Designing a nanobody against an McjB C-terminal domain protein

Target, the microcin J25-processing protein McjB C-terminal domain-containing protein from Hyphomicrobiales: MQEFLEALAEIKAEFSAEPPMTDDELVEFATEFRDDLLGGQESKLMCAAVCWPLASYLRFCGVECKCVESDLGSVNHVWIKLADGRALDPNADQFNSEAKRWPAVYLGRRVELHI

Starting nanobody, numbered sequentially along the chain: QVQLQESGGGLVMTGGSLRLSCAVSGRFVFNLIVAWFRQAPGKEREFVSGMDRFRGTTYSADSVKDRFTISRDKTKNTVYLQMNSLKPEDTAVYYCAAKPAGPRYNLRRESEFDYWGQGTQVTVSS

In silico complex, binder last:
Amino acid sequence: MQEFLEALAEIKAEFSAEPPMTDDELVEFATEFRDDLLGGQESKLMCAAVCWPLASYLRFCGVECKCVESDLGSVNHVWIKLADGRALDPNADQFNSEAKRWPAVYLGRRVELHI
Amino acid sequence: QVQLQESGGGLVMTGGSLRLSCAVSGRFVFNLIVAWFRQAPGKEREFVSGMDRFRGTTYSADSVKDRFTISRDKTKNTVYLQMNSLKPEDTAVYYCAAKPAGPRYNLRRESEFDYWGQGTQVTVSS
């Protein structure tokens, strides 16, 4: 991971002429990134470890975003805030319970995980 | 690390077809630009065709765009170059190259590519 991030930091980037990523592409991108990074391990308690490098890689690819930390009381949760204010959360499923099922990667309006 | 391995080269008659393969392995290979370059004897290495593996967009040199098609196998980390209507001037060593995708794709400039395969010989006889 660190070698990958270091290589990205050495590359001066310019926005592509291609259209911005769609919502479906963003979810797929975050999913592929998360799976490569975690190597099949569960995402529980890994939200900062996934979000920081993912946000950096997304910015390298021209997506304006930043990591945000929300205090949920018993745990701090790190997620990615997009330019339009929506949440991209590659660790939402760590909060799965019998009452609520989250997708592995959540993209949408900010909800109770993103306060 | 990204590693590239070409295969599929060989001898073929003018008008014939070959399919080259580039097997890609390593970390974060989902978001690579993969391109084919070729080098004929006594000439500079030149761009042939390339693609953004994540988004699926492709680019080809004008000299081959009607005859060569780049594609991928969605279930494998493999990129293909289908070469049809081959001519003697297509004789060259063909190289697979890759770089991380970014906001700007310069598929024609070999200096932009970080990873290279060993090359595979294609010979087109008259």

All structures and binding effects here are predicted by computation, not measured in a laboratory.

Step 1. Problem: Phe30 to Trp, Arg55 to Gln and Tyr105 to Leu in the binder: keep or toss? Solution: Toss; predicted binding worsens greatly, and no reliable pose emerges. Phe30 in CDR1 lies against target Phe29, Glu32 and Phe33, while Arg55 in CDR2 forms salt bridges with target Glu18 and Glu25. Tyr105 in CDR3 has no lasting contact. Added bulk or lost charge could be responsible.

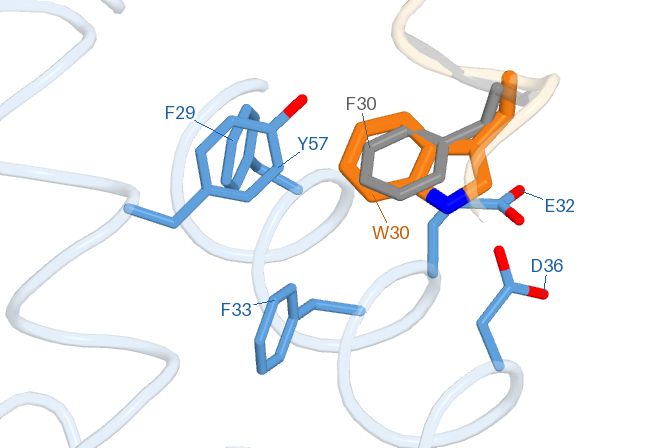
Phe30 to Trp near target Phe29, Glu32 and Phe33, with the old side chain gray, the new one orange and target residues blue. These views use one predicted model apiece and draw its polar contacts as dashes; the text goes by what most predictions agree on, which may be fewer bonds.

Step 2. Problem: After Phe28 to Ile, Phe54 to His and Pro103 to Leu, is the binder predicted to attach better? Solution: No, far less well, with no dependable placement. Phe28 normally covers target Phe33, Asp36 and Leu37; Phe54 covers target Met21, Glu25, Glu28 and Phe29; and Pro103 meets target Phe15. Three packing sites change together, so none can be singled out.

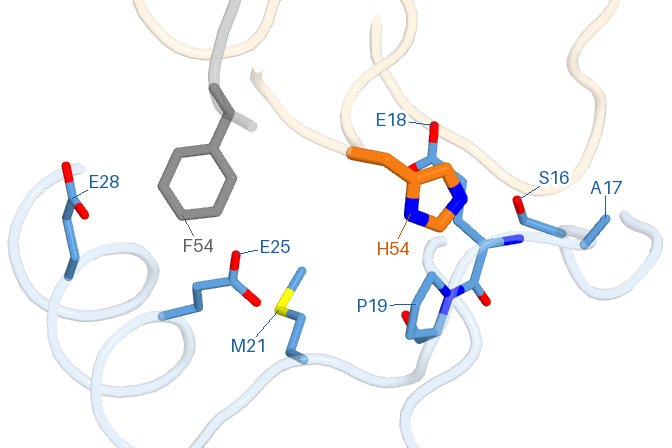
Phe54 to His near target Met21, Glu25 and Glu28.

Step 3. Problem: Are Arg55 to Phe, Pro103 to Asn and Tyr105 to Lys deleterious to predicted binding? Solution: Yes, severely, and the pose becomes uncertain. Phenylalanine can reproduce neither Arg55's salt bridges nor its hydrogen bond to the backbone of target Pro19, a plausible but unisolated cause.

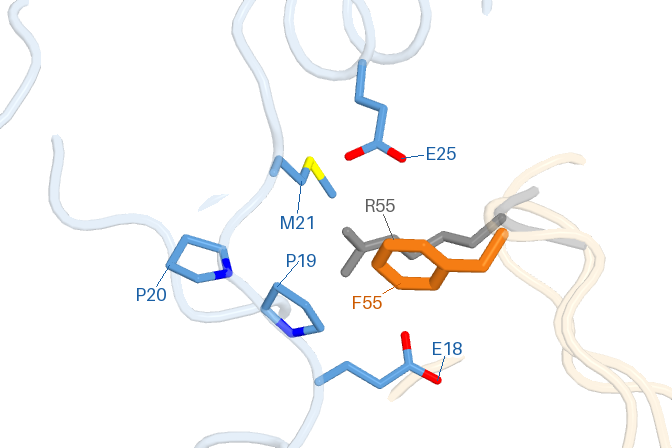
Arg55 to Phe near target Glu18, Pro19 and Glu25.

Step 4. Problem: Leu107 to Arg: keep or toss? Solution: Either; predicted binding is about the same, so the starting design stays. Leu107 in CDR3 has no regular partner, whereas arginine gains a backbone hydrogen bond to target Glu14 and a salt bridge with target Glu18. These contacts do not explain the lack of benefit.

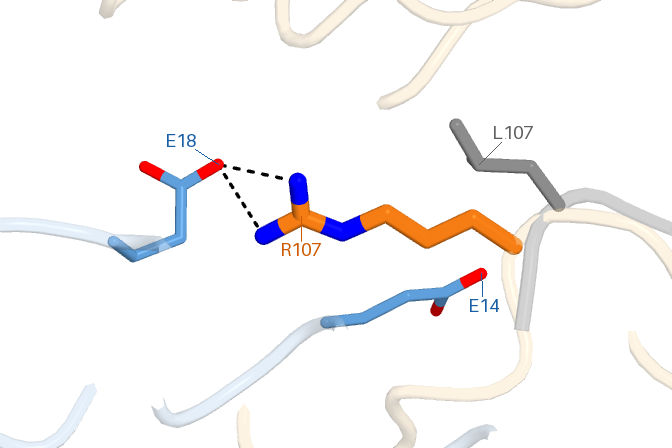
Leu107 to Arg near target Glu14 and Glu18.

Step 5. Problem: With Phe54 to Leu, is the binder expected to attach better? Solution: No, less well, and its placement is unreliable. Leucine is still hydrophobic, so this lone substitution suggests that the surface from target Met21 to Phe29 prefers the broad, flat ring.

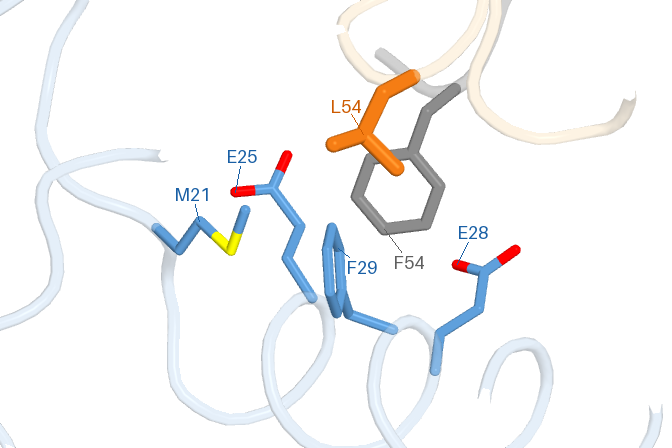
Phe54 to Leu near target Met21, Glu25, Glu28 and Phe29.

Step 6. Problem: Do Val29 to Ile, Gly56 to Asn and Tyr105 to Pro harm predicted binding? Solution: Yes, greatly; no convincing pose remains. Binder Val29 only grazes target Asp36, and the other two lack stable contacts. Losing glycine or adding proline restricts the backbone, so altered loop shape is a possible explanation.

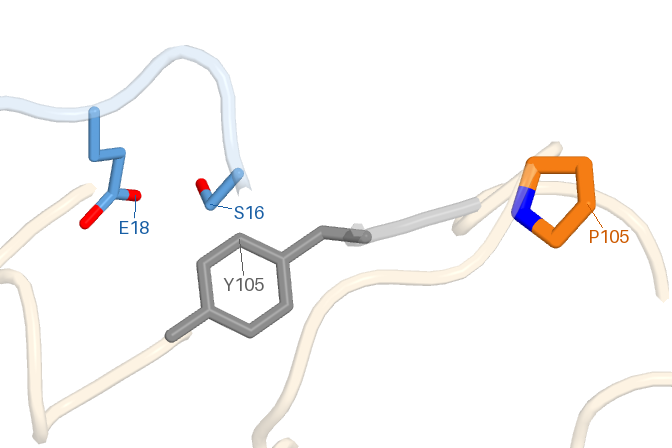
Tyr105 to Pro near target Ser16 and Glu18.

Step 7. Problem: Asp52 to Asn: keep or toss? Solution: Keep; predicted binding improves, making this the best design so far. Asp52 in CDR2 holds a negative charge near the equally negative target Glu18. Asparagine, similar in size but neutral, hydrogen bonds to that glutamate, probably replacing repulsion with attraction. Binder Pro103 also reaches target Cys61, and binder Tyr105 forms a backbone hydrogen bond with target Ser16.

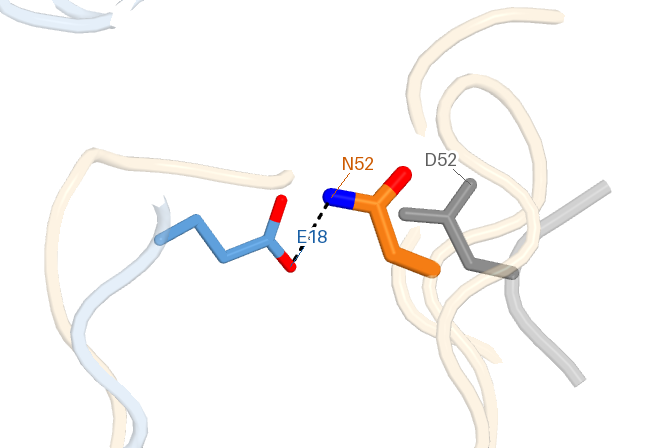
Asp52 to Asn beside target Glu18.

Step 8. Problem: Do Phe28 to His and Arg104 to Gly give better predicted attachment? Solution: No, far worse, without a credible pose. In the best design so far, Phe28 rests on target Phe33 and Asp36, and Arg104 on target Phe15. Histidine is more polar and glycine has no side chain, so both patches may lose packing.

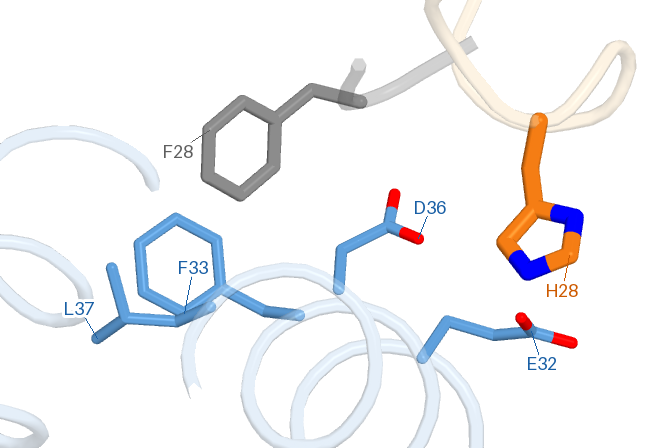
Phe28 to His near target Phe33, Asp36 and Leu37.

Step 9. Problem: Are Asn52 to Arg and Pro103 to Arg deleterious in the prediction? Solution: No, they are about neutral, and are not carried forward. Arg52 trades a hydrogen bond for a salt bridge with target Glu18. Arg103 leaves target Cys61 for Gly62 and a backbone hydrogen bond with target Phe60. However, binder Phe54 and Arg55 lose their packing on target Met21, which may offset the gains.

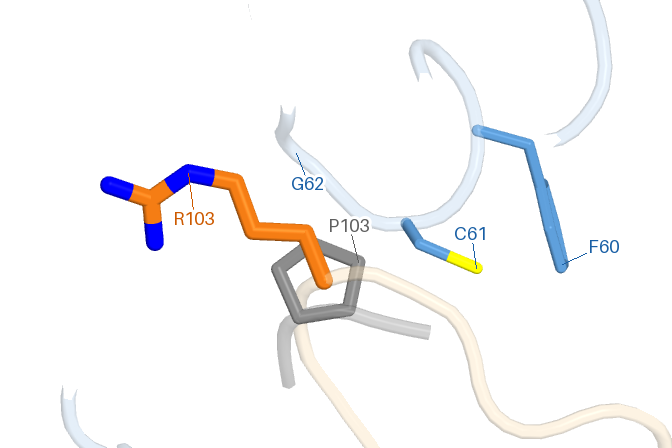
Pro103 to Arg near target Phe60, Cys61 and Gly62.

Step 10. Problem: Arg55 to Thr, Pro103 to Lys and Arg108 to Lys: keep or toss? Solution: Toss; predicted binding falls sharply and the pose is unresolved. Lysine retains the charge with which Arg108 pairs with target Glu14, but short, neutral threonine cannot bridge target Glu18 and Glu25. Losing Arg55 is again a suspect, though not tested alone.

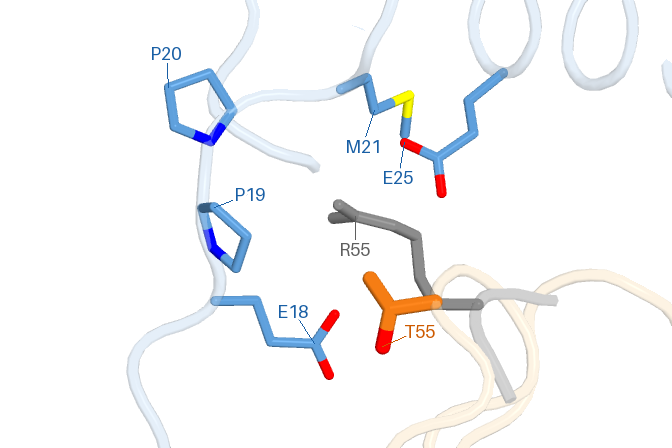
Arg55 to Thr near target Glu18, Met21 and Glu25.

Step 11. Problem: After Phe28 to Leu and Pro103 to Ser, does the modelled binder attach better? Solution: Yes, and both enter the best design so far, joining Asn52. Leu28 preserves the packing on target Phe33 and Asp36 and the backbone hydrogen bond to the latter, so a ring appears unnecessary. Ser103 exchanges contact with target Cys61 for a backbone hydrogen bond with target Phe60, perhaps because serine frees the backbone. Binder Arg27 also gains a salt bridge with target Asp36. The credit cannot be divided between the substitutions.

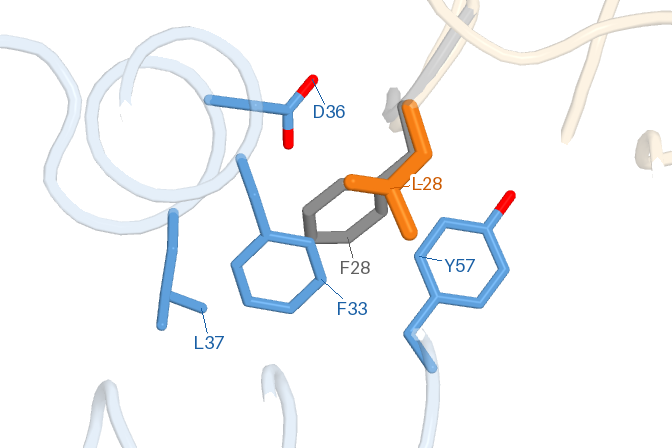
Phe28 to Leu near target Phe33, Asp36 and Tyr57.

Step 12. Problem: Are Phe54 to Gln, Pro100 to Val and Arg104 to Phe predicted to be deleterious? Solution: Yes, strongly, leaving no trustworthy pose. Removing the Phe54 ring echoes step 5, but Pro100's packing on target Phe60 and Arg104's on target Phe15 are also at stake.

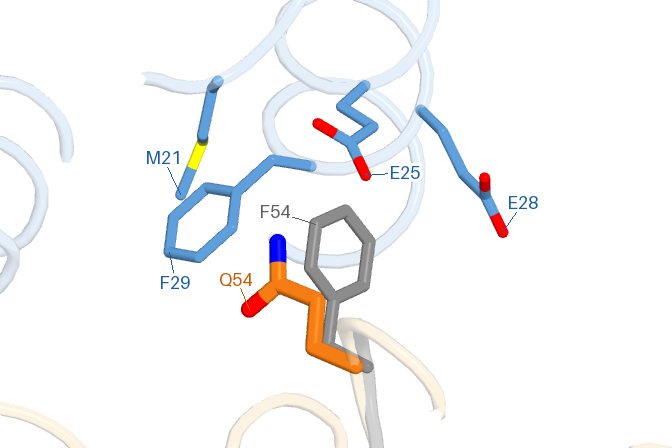
Phe54 to Gln near target Met21, Glu25, Glu28 and Phe29.

Step 13. Problem: Phe30 to His: keep or toss? Solution: Toss; predicted binding is far worse, and the binder finds no settled position. Phe30 nestles against target Phe29, Glu32 and Phe33. A smaller, polar ring probably suits those two phenylalanines poorly, and here no other substitution shares the blame.

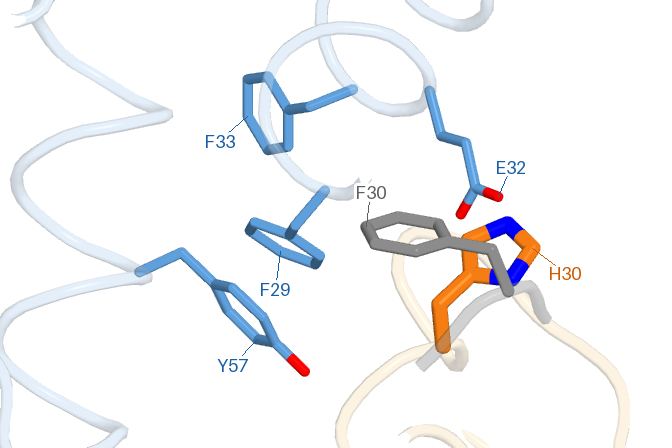
Phe30 to His near target Phe29, Glu32 and Phe33.

Step 14. Problem: With Pro100 to Lys and Leu107 to Arg, should we expect better attachment? Solution: No, it is predicted to weaken. Lys100 merely brushes target Tyr57 and Phe60, where proline sits firmly on Phe60. Arg107 adds hydrogen bonds to the backbone of target Ala13 and Glu14, but binder Arg27 loses its salt bridge and binder Tyr59 lets go of target Ser16 and Glu18. Since Arg107 is neutral in step 4, Lys100 is the likelier cause, although the background differs.

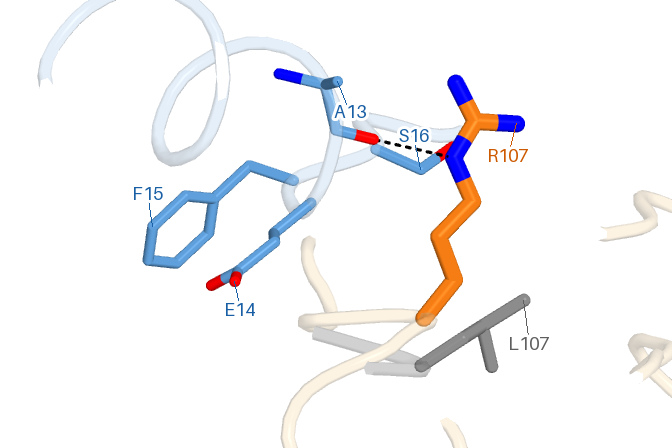
Leu107 to Arg near target Ala13, Glu14 and Ser16.

Step 15. Problem: Do Leu28 to Phe, Gly56 to Asn and Ser103 to Pro harm predicted binding? Solution: Yes, greatly, with no reliable pose. Two of these undo step 11, so the variant is simply the step 7 design plus Asn56. That points to Gly56, which has no steady target contact but may permit a turn that CDR2 needs.

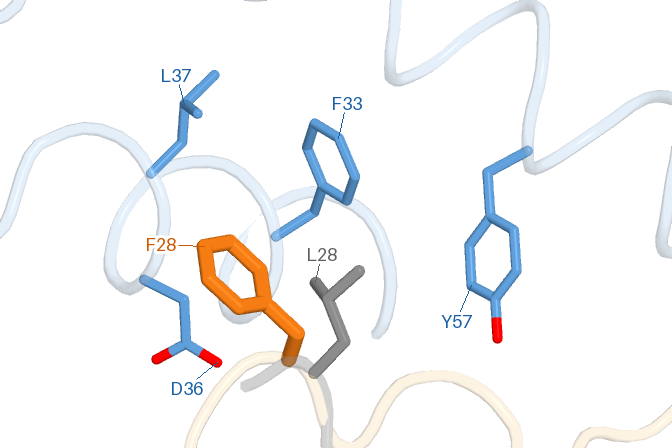
Leu28 to Phe near target Phe33, Asp36 and Leu37.

Step 16. Problem: Asn31 to Met, Ala101 to Met and Ser103 to Asp: keep or toss? Solution: Keep all three; predicted binding improves. Met31 gives up a hydrogen bond to target Tyr57 but still lies against it and target Phe29. Met101 packs against target Cys61, which alanine scarcely reaches. Asp103 keeps the backbone hydrogen bond to target Phe60, adds another to target Glu18, and contacts target Cys61 and Gly62. Fuller packing may outweigh the loss of binder Phe54's and Arg55's contacts with target Met21, though no substitution is isolated.

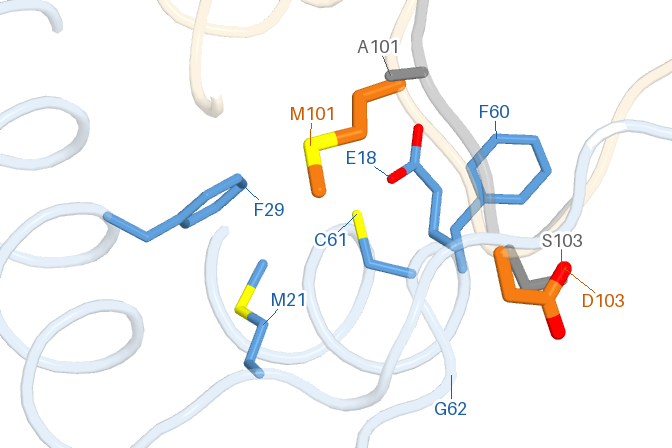
Ser103 to Asp and Ala101 to Met near target Glu18, Phe60, Cys61 and Gly62.

The best design overall comes from step 16. It carries Leu28, Met31, Asn52, Met101 and Asp103, has a confidently modelled interface, and is predicted to bind far better than the start.

Final sequence: QVQLQESGGGLVMTGGSLRLSCAVSGRLVFMLIVAWFRQAPGKEREFVSGMNRFRGTTYSADSVKDRFTISRDKTKNTVYLQMNSLKPEDTAVYYCAAKPMGDRYNLRRESEFDYWGQGTQVTVSS

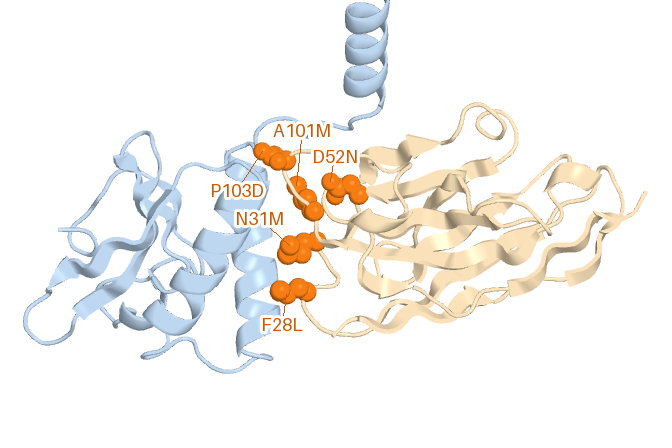
The final complex, with the target pale blue, the binder pale orange and side chains that differ from the start as orange spheres.

The predictions favor hydrophobic cover for the target's helical surface around Phe29, Phe33 and Tyr57: phenylalanine at binder positions 30 and 54, with leucine at 28 and methionine at 31 fitting alongside. For the acidic target residues, they favor a neutral hydrogen bond donor at binder position 52 facing Glu18, Arg55 spanning Glu18 and Glu25, and Arg27 paired with Asp36. In CDR3, the favored design retains Pro100, places Met101 on target Cys61, and uses the backbones of positions 103 and 105 to bond with target Phe60 and Ser16.

The predictions argue against a negative charge at binder position 52, histidine at 30, leucine at 54 and asparagine in place of Gly56. Replacing Arg55 also looks risky, although it is only tested in combination, and adding arginines for extra salt bridges brings no clear predicted gain.